# Side-chain substitutions in a minibinder against peptide deformylase

A lone tryptophan, set in a loop beside a lysine-rich helical surface, marked the binding site on the target, peptide deformylase from Aquificota. A script made substitutions in a 73-residue minibinder against this site, and each variant was compared with the best design so far, the parent sequence. All structures and outcomes here were predicted by a structural model and, though plausible, were not verified by experiment.

Target sequence: MTYEIRTWPDKILKQKMKEVDFFSDGKLKEYVDVMFKKMYELDGVGLAANQIGIPYRIIVIDTTVREEEGEKGVKLVLINPQIVEKEGEIESTEGCLSFPGVQITIPRAERVKVKAKDINGNDIEIEGKDFLSVVLQHEIDHINGIPFINYLPPVKKRMVLEKYMKSRKKEALKAR

Starting binder: DLFEEAKAYVDILDHPEDILFAAVMYLEFNGMPESWADKMRKYFKEVLKRNPNITRDEALALVREQYEKYLKQ

The two are predicted to dock like this:
Amino acid sequence: MTYEIRTWPDKILKQKMKEVDFFSDGKLKEYVDVMFKKMYELDGVGLAANQIGIPYRIIVIDTTVREEEGEKGVKLVLINPQIVEKEGEIESTEGCLSFPGVQITIPRAERVKVKAKDINGNDIEIEGKDFLSVVLQHEIDHINGIPFINYLPPVKKRMVLEKYMKSRKKEALKAR
Amino acid sequence: DLFEEAKAYVDILDHPEDILFAAVMYLEFNGMPESWADKMRKYFKEVLKRNPNITRDEALALVREQYEKYLKQ
Repeated sequence: MTYEIRTWPDKILKQKMKEVDFFSDGKLKEYVDVMFKKMYELDGVGLAANQIGIPYRIIVIDTTVREEEGEKGVKLVLINPQIVEKEGEIESTEGCLSFPGVQITIPRAERVKVKAKDINGNDIEIEGKDFLSVVLQHEIDHINGIPFINYLPPVKKRMVLEKYMKSRKKEALKAR
Repeated sequence: DLFEEAKAYVDILDHPEDILFAAVMYLEFNGMPESWADKMRKYFKEVLKRNPNITRDEALALVREQYEKYLKQ
């Protein structure tokens, strides 16, 4: 089974992912391990399982790779995560491993509260602000089938998709 | 099925005219010849002149219809 990055318009990126209920089956640890490995290989700070073809509600985050002034990084594994509170609004400039060559600026909540399970199935609760809030929202959107370009106004969606396809064509020519 | 991929590609677009031309672009970049893509773009421009208020479903149907014609060539 290969865990290649899935890119738009792969159907798995628009589908709501399945709940995890297999906490005592070494499979979850295997998924999490490969998710972190693939995330680091692609220089990401977060990854959702469906971005590598795993159809489950699993996200991994490691912001310690991009510690910013005044913000301590975290490394998180969130199983079946759900945003239960949103507060404020910030403009976020984001890339996405499933839309290579594209960077967009969109609104995100400034603060979120997320309920989830950890890798052992224990309940956990995470509060994220600023950058961590953005990463949490980005990755949870993936497992809900919501690509980040969905937040753009209509004209910008068209422009970004055109830029994206040109980027894909450039990469396809290099592979030939 | 390349049409189903094009349909998925344009799924997030809001305006039917954007759907028409983005779908043609997707088909062309993924194997449909430029000559056929030019035919589709010309045809869609004429359709939009006569009916500027086409729906999303009508736009997708037009793309599928023209792509199927290409496959039968």

At the start, Tyr9 in the binder's first helix lay against that tryptophan, target Trp8. The following binder loop placed Ile12 and Leu13 against the target, and the second helix laid Met25, Tyr26 and Phe29 around target Met165. Binder Asp11, Asp14 and Asp18 formed salt bridges with target Lys14, Lys157 and Arg158, respectively.

## Ile12 to Phe and Lys39 to Arg

The first variant combined Ile12 to Phe with Lys39 to Arg, and it scored far below the parent sequence. Binder Ile12 had nestled among target Trp8, Ile149 and Leu161, while Lys39, in the third helix, had no lasting contact. The variant could not be placed reliably on the target. Crowding by the new ring seemed the likelier cause, although the pair did not isolate it.

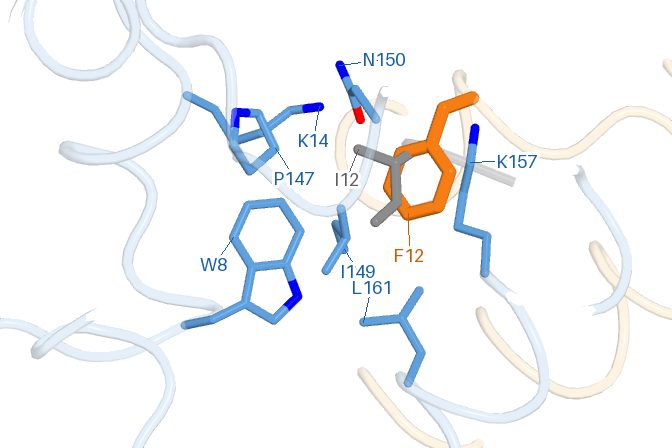
Binder Ile12 to Phe near target Trp8, Ile149 and Leu161, with the old side chain gray, the new one orange and target residues blue. Here and below, any dashes link polar atoms that lie close in one sampled model; the description keeps to bonds found in a majority of the models.

## Asp14 to Ile and Met25 to Gln

Asp14 to Ile in the loop, together with Met25 to Gln in the second helix, ranked lower. Isoleucine gave up the salt bridge to target Lys157 and only grazed Pro154. Glutamine stayed against target Glu162 and Met165 but lost Lys166. Elsewhere, binder Ala8 gained a backbone hydrogen bond to target Lys14, and binder Phe29 traded target Lys166 for Arg168. The lost charge pair, the more polar residue at 25, or both could have been responsible.

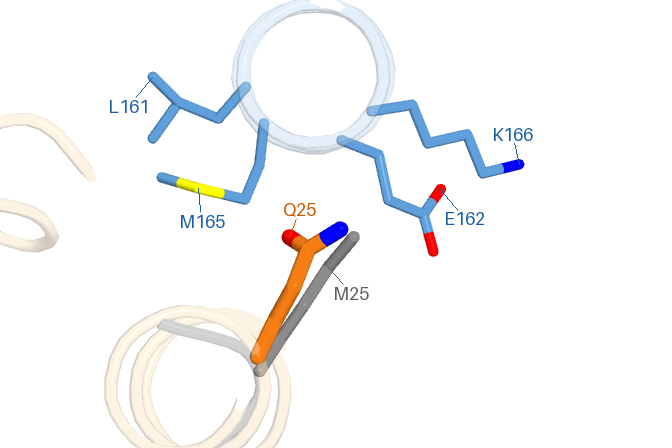
Binder Met25 to Gln beside target Glu162, Met165 and Lys166.

## Phe29 to Asp

Phe29 to Asp was predicted to be severely damaging. The binder's ring had rested on target Met165, Lys166 and Lys169, and with aspartate no dependable complex emerged. An acid might look suited to those lysines, but lysine also has a long hydrocarbon stem, and this patch probably needed nonpolar cover more than an opposite charge.

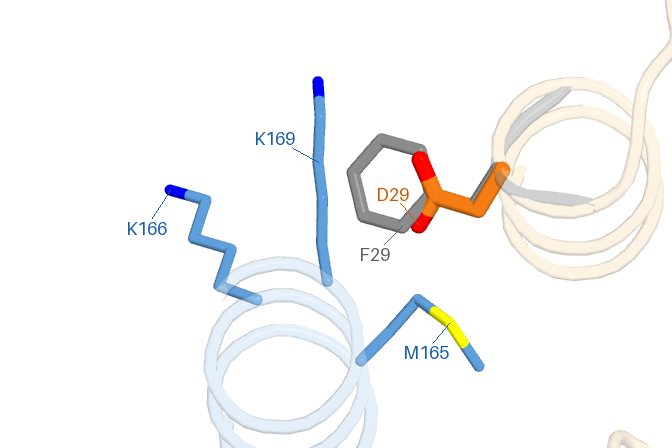
Binder Phe29 to Asp, overlaid on the parent's pose, with target Met165, Lys166 and Lys169.

## Leu13 to Tyr and Phe29 to Leu

Pairing Leu13 to Tyr with Phe29 to Leu left the variant far behind in the prediction. Binder Leu13 had lain against target Lys157, Arg158 and Leu161, where a larger ring bearing a hydroxyl may have fitted poorly. With the binder's position uncertain and residue 29 also changed, neither substitution could be blamed individually.

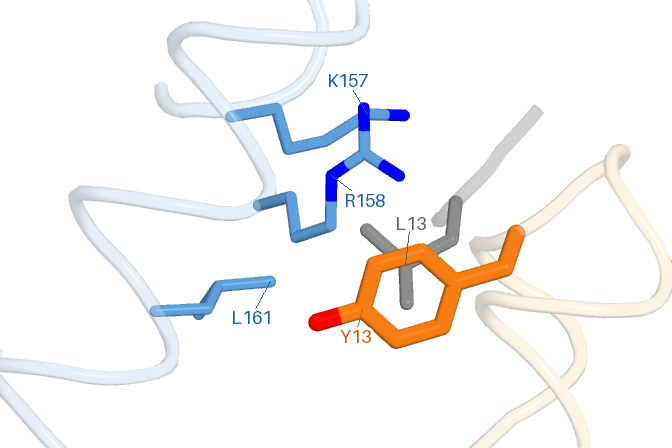
Binder Leu13 to Tyr among target Lys157, Arg158 and Leu161.

## Asp11 to Asn and Asp14 to Leu

The calculation strongly disfavored Asp11 to Asn combined with Asp14 to Leu. These binder aspartates, in the first helix and the loop, had paired with target Lys14 and Lys157. Both replacements were neutral, and no convincing arrangement was found, suggesting that charge pairing helped to position this stretch of the binder.

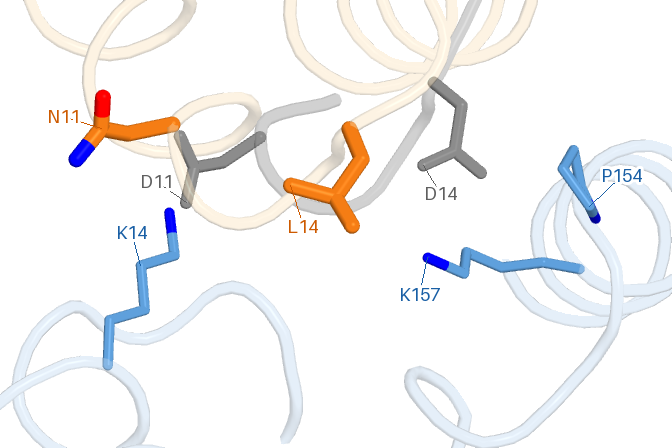
Binder Asp11 to Asn and Asp14 to Leu with target Lys14, Pro154 and Lys157.

## Ile12 to Tyr

Ile12 to Tyr, on its own, ranked far lower. Besides packing against target Trp8, the binder's isoleucine had hydrogen-bonded through its backbone to target Lys157. The variant had no well-defined placement. A long, rigid ring could have pushed the loop outward and disturbed packing and hydrogen bonding together.

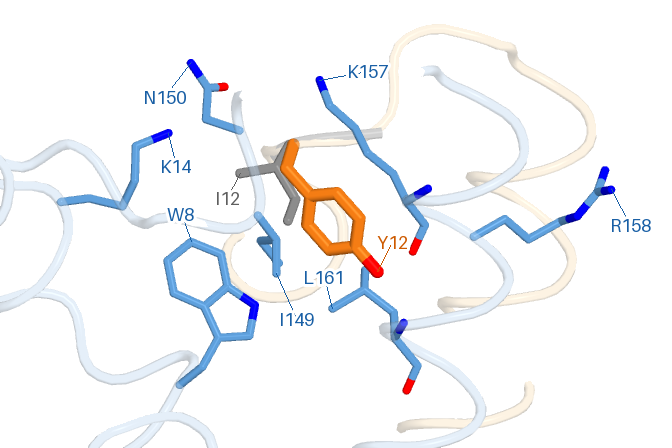
Binder Ile12 to Tyr, overlaid on the parent's pose, near target Trp8, Ile149 and Lys157.

## Ala8 to Leu and Ile12 to Tyr

A variant carrying Ala8 to Leu and Ile12 to Tyr scored far below the parent sequence. Binder Ala8, in the first helix, had only brushed target Trp8 and Pro9, and enlarging it did not restore a credible complex. Because the tyrosine had been so costly alone, the result said little about leucine.

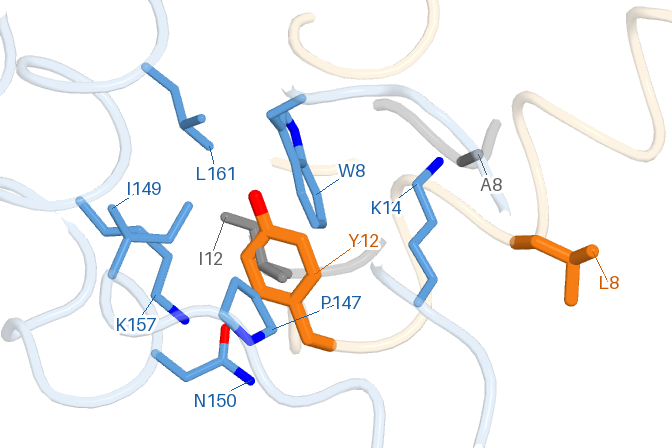
Binder Ala8 to Leu and Ile12 to Tyr around target Trp8, Lys14 and Ile149.

## Ile12 to Gly

With Ile12 to Gly, the binder came out far behind in the prediction. Glycine removed the side chain that had met target Trp8, Ile149 and Leu161, and the model could no longer seat the binder with confidence. Lost packing and a more flexible loop were both plausible reasons. Shrinking this residue, like enlarging it, fared badly.

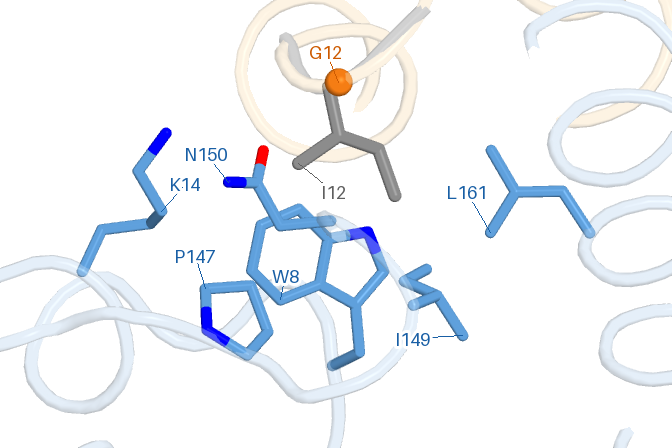
Binder Ile12 to Gly, overlaid on the parent's pose, with target Trp8, Ile149 and Leu161.

## Ala8 to Pro

Ala8 to Pro was heavily disfavored by the calculation. The alanine's faint contacts with target Trp8 and Pro9 hardly explained why the binder's placement became unreliable. Proline, however, lacks the amide hydrogen used in helical bonding, so it may have distorted the helix carrying binder Tyr9 and Asp11.

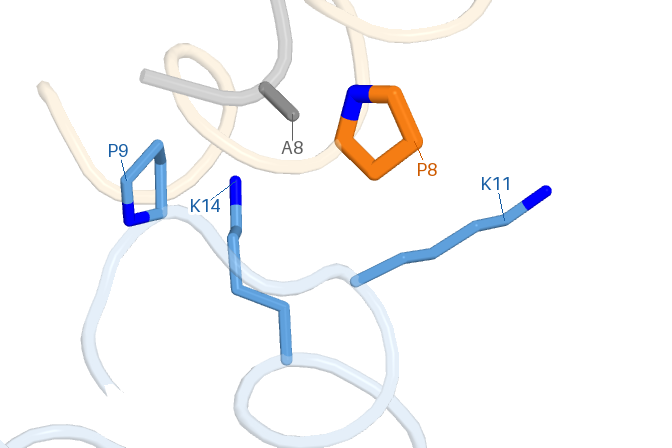
Binder Ala8 to Pro near target Pro9, Lys11 and Lys14.

## Asp18 to Trp

In the second helix, Asp18 to Trp ranked far lower. The binder's aspartate had lain against target Arg158 and paired with its charge. Tryptophan removed that pairing and introduced a broad double ring that may have been hard to accommodate, though no trustworthy complex was available to show a clash.

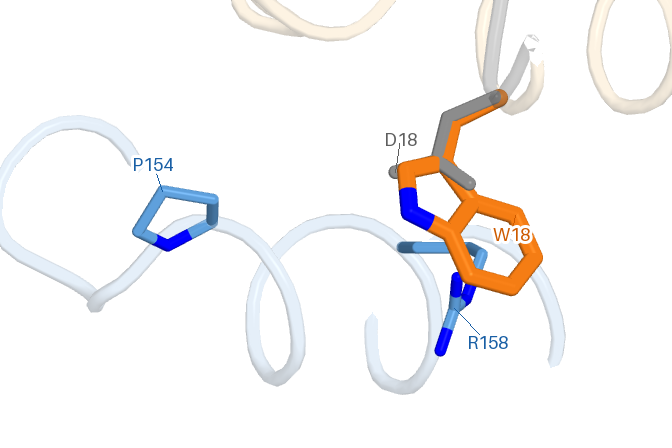
Binder Asp18 to Trp, overlaid on the parent's pose, beside target Pro154 and Arg158.

## Met25 to Tyr

Met25 to Tyr was predicted to be tolerated, ranking about level with the parent sequence. Tyrosine kept the contact with target Met165 but lost Glu162 and Lys166, and binder Phe29 also lost target Lys166. Packing of the ring against methionine perhaps offset those losses. The starting binder remained the parent sequence.

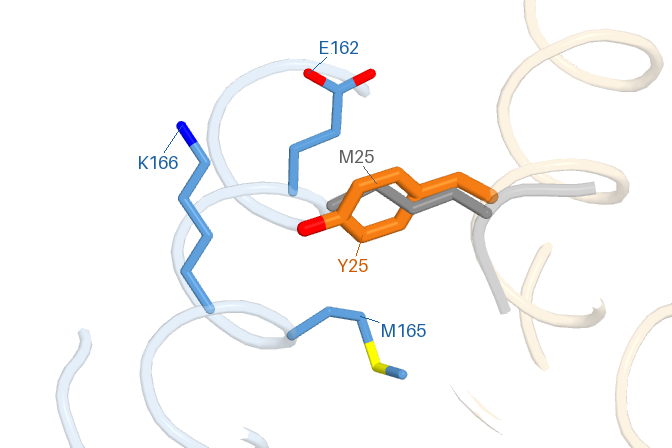
Binder Met25 to Tyr with target Glu162, Met165 and Lys166.

## Asp18 to Tyr and Tyr26 to Phe

Asp18 to Tyr with Tyr26 to Phe, both in the second helix, scored above the parent sequence. Binder Tyr18 exchanged the salt bridge for broader packing across target Pro154, Val155 and Arg158. Binder Phe26, lacking the hydroxyl, kept target Met165 and lost Pro9. Meanwhile, binder Ala8 gained a backbone hydrogen bond to target Lys14, and binder Ile12 shifted its packing from target Leu161 to Lys157.

The salt bridge at 18 thus appeared dispensable, and tyrosine may have fitted a surface that the larger tryptophan could not. Credit could not be divided between the substitutions, and both were carried forward.

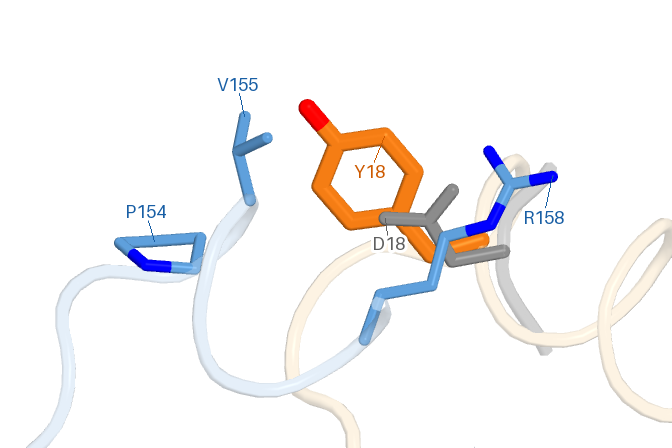
Binder Asp18 to Tyr against target Pro154, Val155 and Arg158.

## Phe29 to Leu

Made alone in the new parent sequence, Phe29 to Leu came out far ahead in the prediction. In this background, binder Phe29 had rested only on target Lys166, whereas leucine reached Met165 too. The smaller, branched side chain probably settled more closely against the target helix, and it was retained. This pointed to Leu13 to Tyr as the trouble in the earlier pairing, although the backgrounds differed.

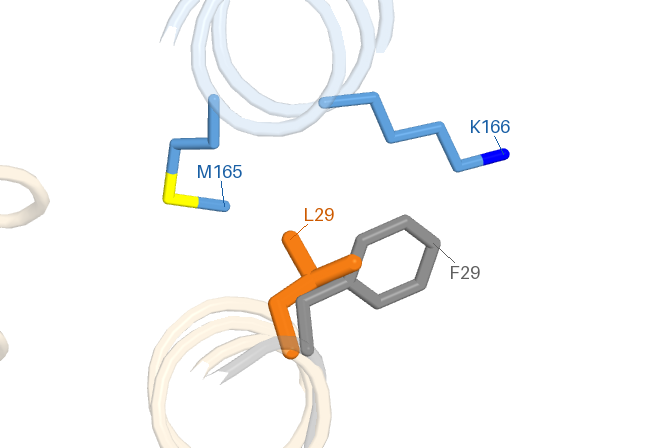
Binder Phe29 to Leu beside target Met165 and Lys166.

## Phe21 to Ala and Ala22 to Leu

Phe21 to Ala with Ala22 to Leu left the ranking essentially unchanged. Both second-helix residues had only skimmed the target. Binder Ala21 now made no persistent contact, while Leu22 reached target Arg158, Leu161 and Glu162, and binder Asn30 gained a hydrogen bond to target Lys169. However, binder Asp11 and Leu29 lost their packing on target Lys14 and Met165, respectively. Gains and losses apparently cancelled, and the pair was not kept.

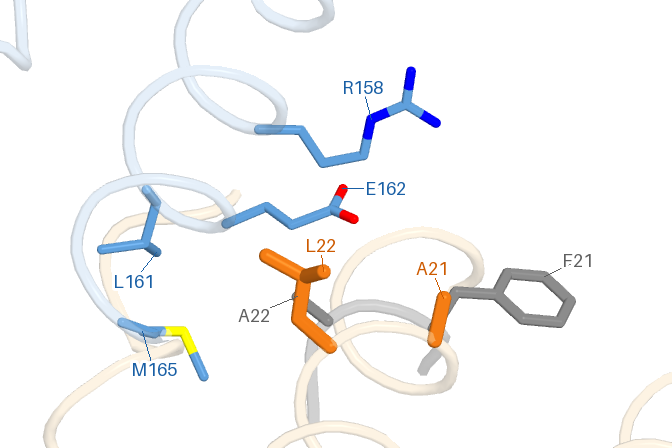
Binder Phe21 to Ala and Ala22 to Leu with target Arg158, Leu161, Glu162 and Met165.

## Met25 to Arg

Met25 to Arg was predicted to be highly damaging. Binder Met25 had lain against target Glu162 and Lys166, and with arginine the model settled on no clear complex. Although arginine could in principle pair with the glutamate, repulsion from the lysine or the cost of partly burying a charge may have dominated.

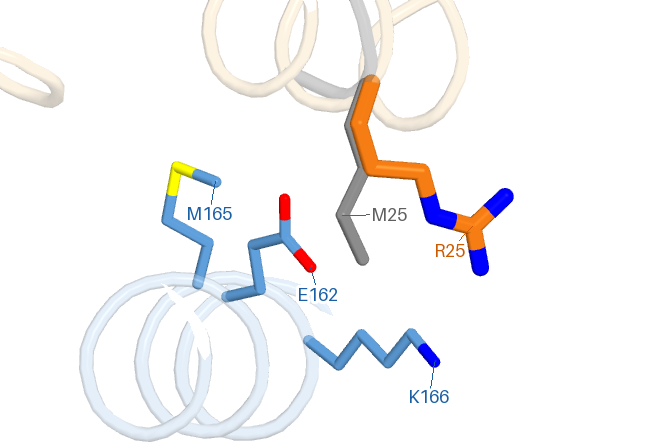
Binder Met25 to Arg, overlaid on the parent's pose, near target Glu162, Met165 and Lys166.

## Met25 to Leu

At the same position, Met25 to Leu ranked higher. Leucine preserved the packing on target Glu162 and Lys166 and added Met165. It also suits helices and has less flexibility to lose than methionine, which may have helped it fit this patch. The substitution joined the parent sequence.

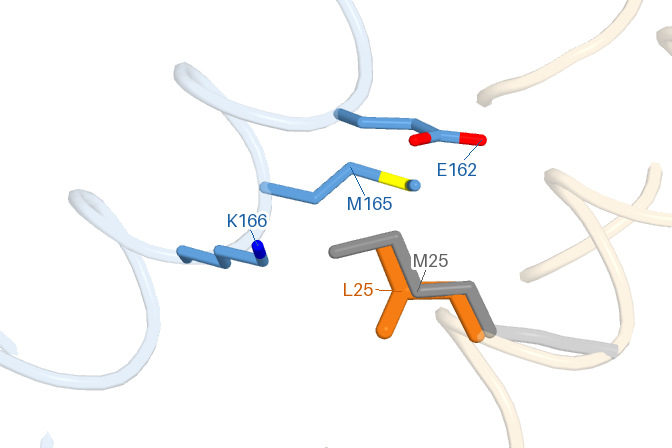
Binder Met25 to Leu against target Glu162, Met165 and Lys166.

## Ile12 to Phe

Ile12 to Phe, this time alone, scored far below the parent sequence. Binder Ile12 had by now been surrounded by target Trp8, Pro147, Ile149, Asn150 and Lys157, and phenylalanine left the complex poorly defined. Here the ring was enough to do the damage without any change at binder Lys39, suggesting that shape mattered as well as hydrophobicity.

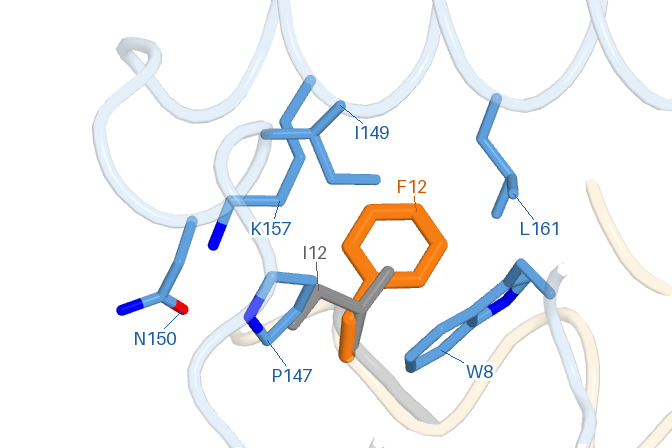
Binder Ile12 to Phe, overlaid on the parent's pose, among target Trp8, Pro147, Ile149, Asn150 and Lys157.

## What the predictions favored

The best design carried Asp18 to Tyr, Met25 to Leu, Tyr26 to Phe and Phe29 to Leu. It ranked far higher than the start, and its interface was predicted with confidence.

Final binder: DLFEEAKAYVDILDHPEYILFAAVLFLELNGMPESWADKMRKYFKEVLKRNPNITRDEALALVREQYEKYLKQ

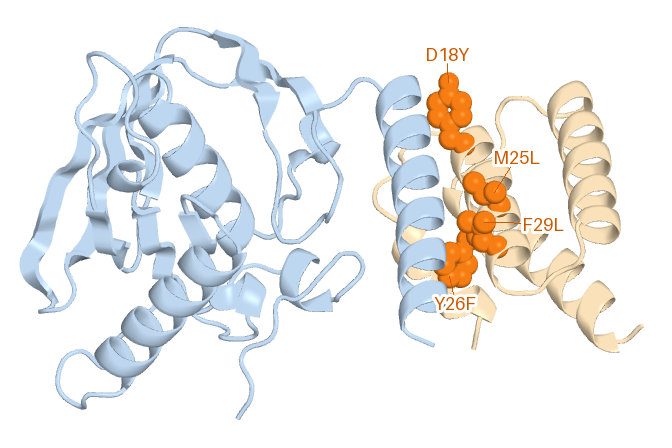
The final complex, with the target pale blue, the binder pale orange and side chains that differ from the start as orange spheres.

Around target Trp8, the predictions favored a compact, branched hydrophobic residue at binder position 12, where isoleucine outranked every replacement tried. Binder Tyr9 and Leu13 supplied neighboring packing, and the acidic Asp11 and Asp14 met target Lys14 and Lys157, though none of these four was varied alone.

Along the target helix, the predictions favored nonpolar packing. Leucines at binder positions 25 and 29 each improved the ranking and met target Met165 and Lys166. Binder Tyr18, across target Pro154, Val155 and Arg158, was favored jointly with binder Phe26 against target Met165.

The binder substitutions to avoid, by these calculations, were aromatic rings or glycine at 12, proline at 8, tryptophan at 18, and the joint removal of the acids at 11 and 14. Arginine at 25 and aspartate at 29 were also strongly disfavored despite opposite charges nearby: around target Met165, the predicted preference was for medium-sized, uncharged, hydrophobic side chains.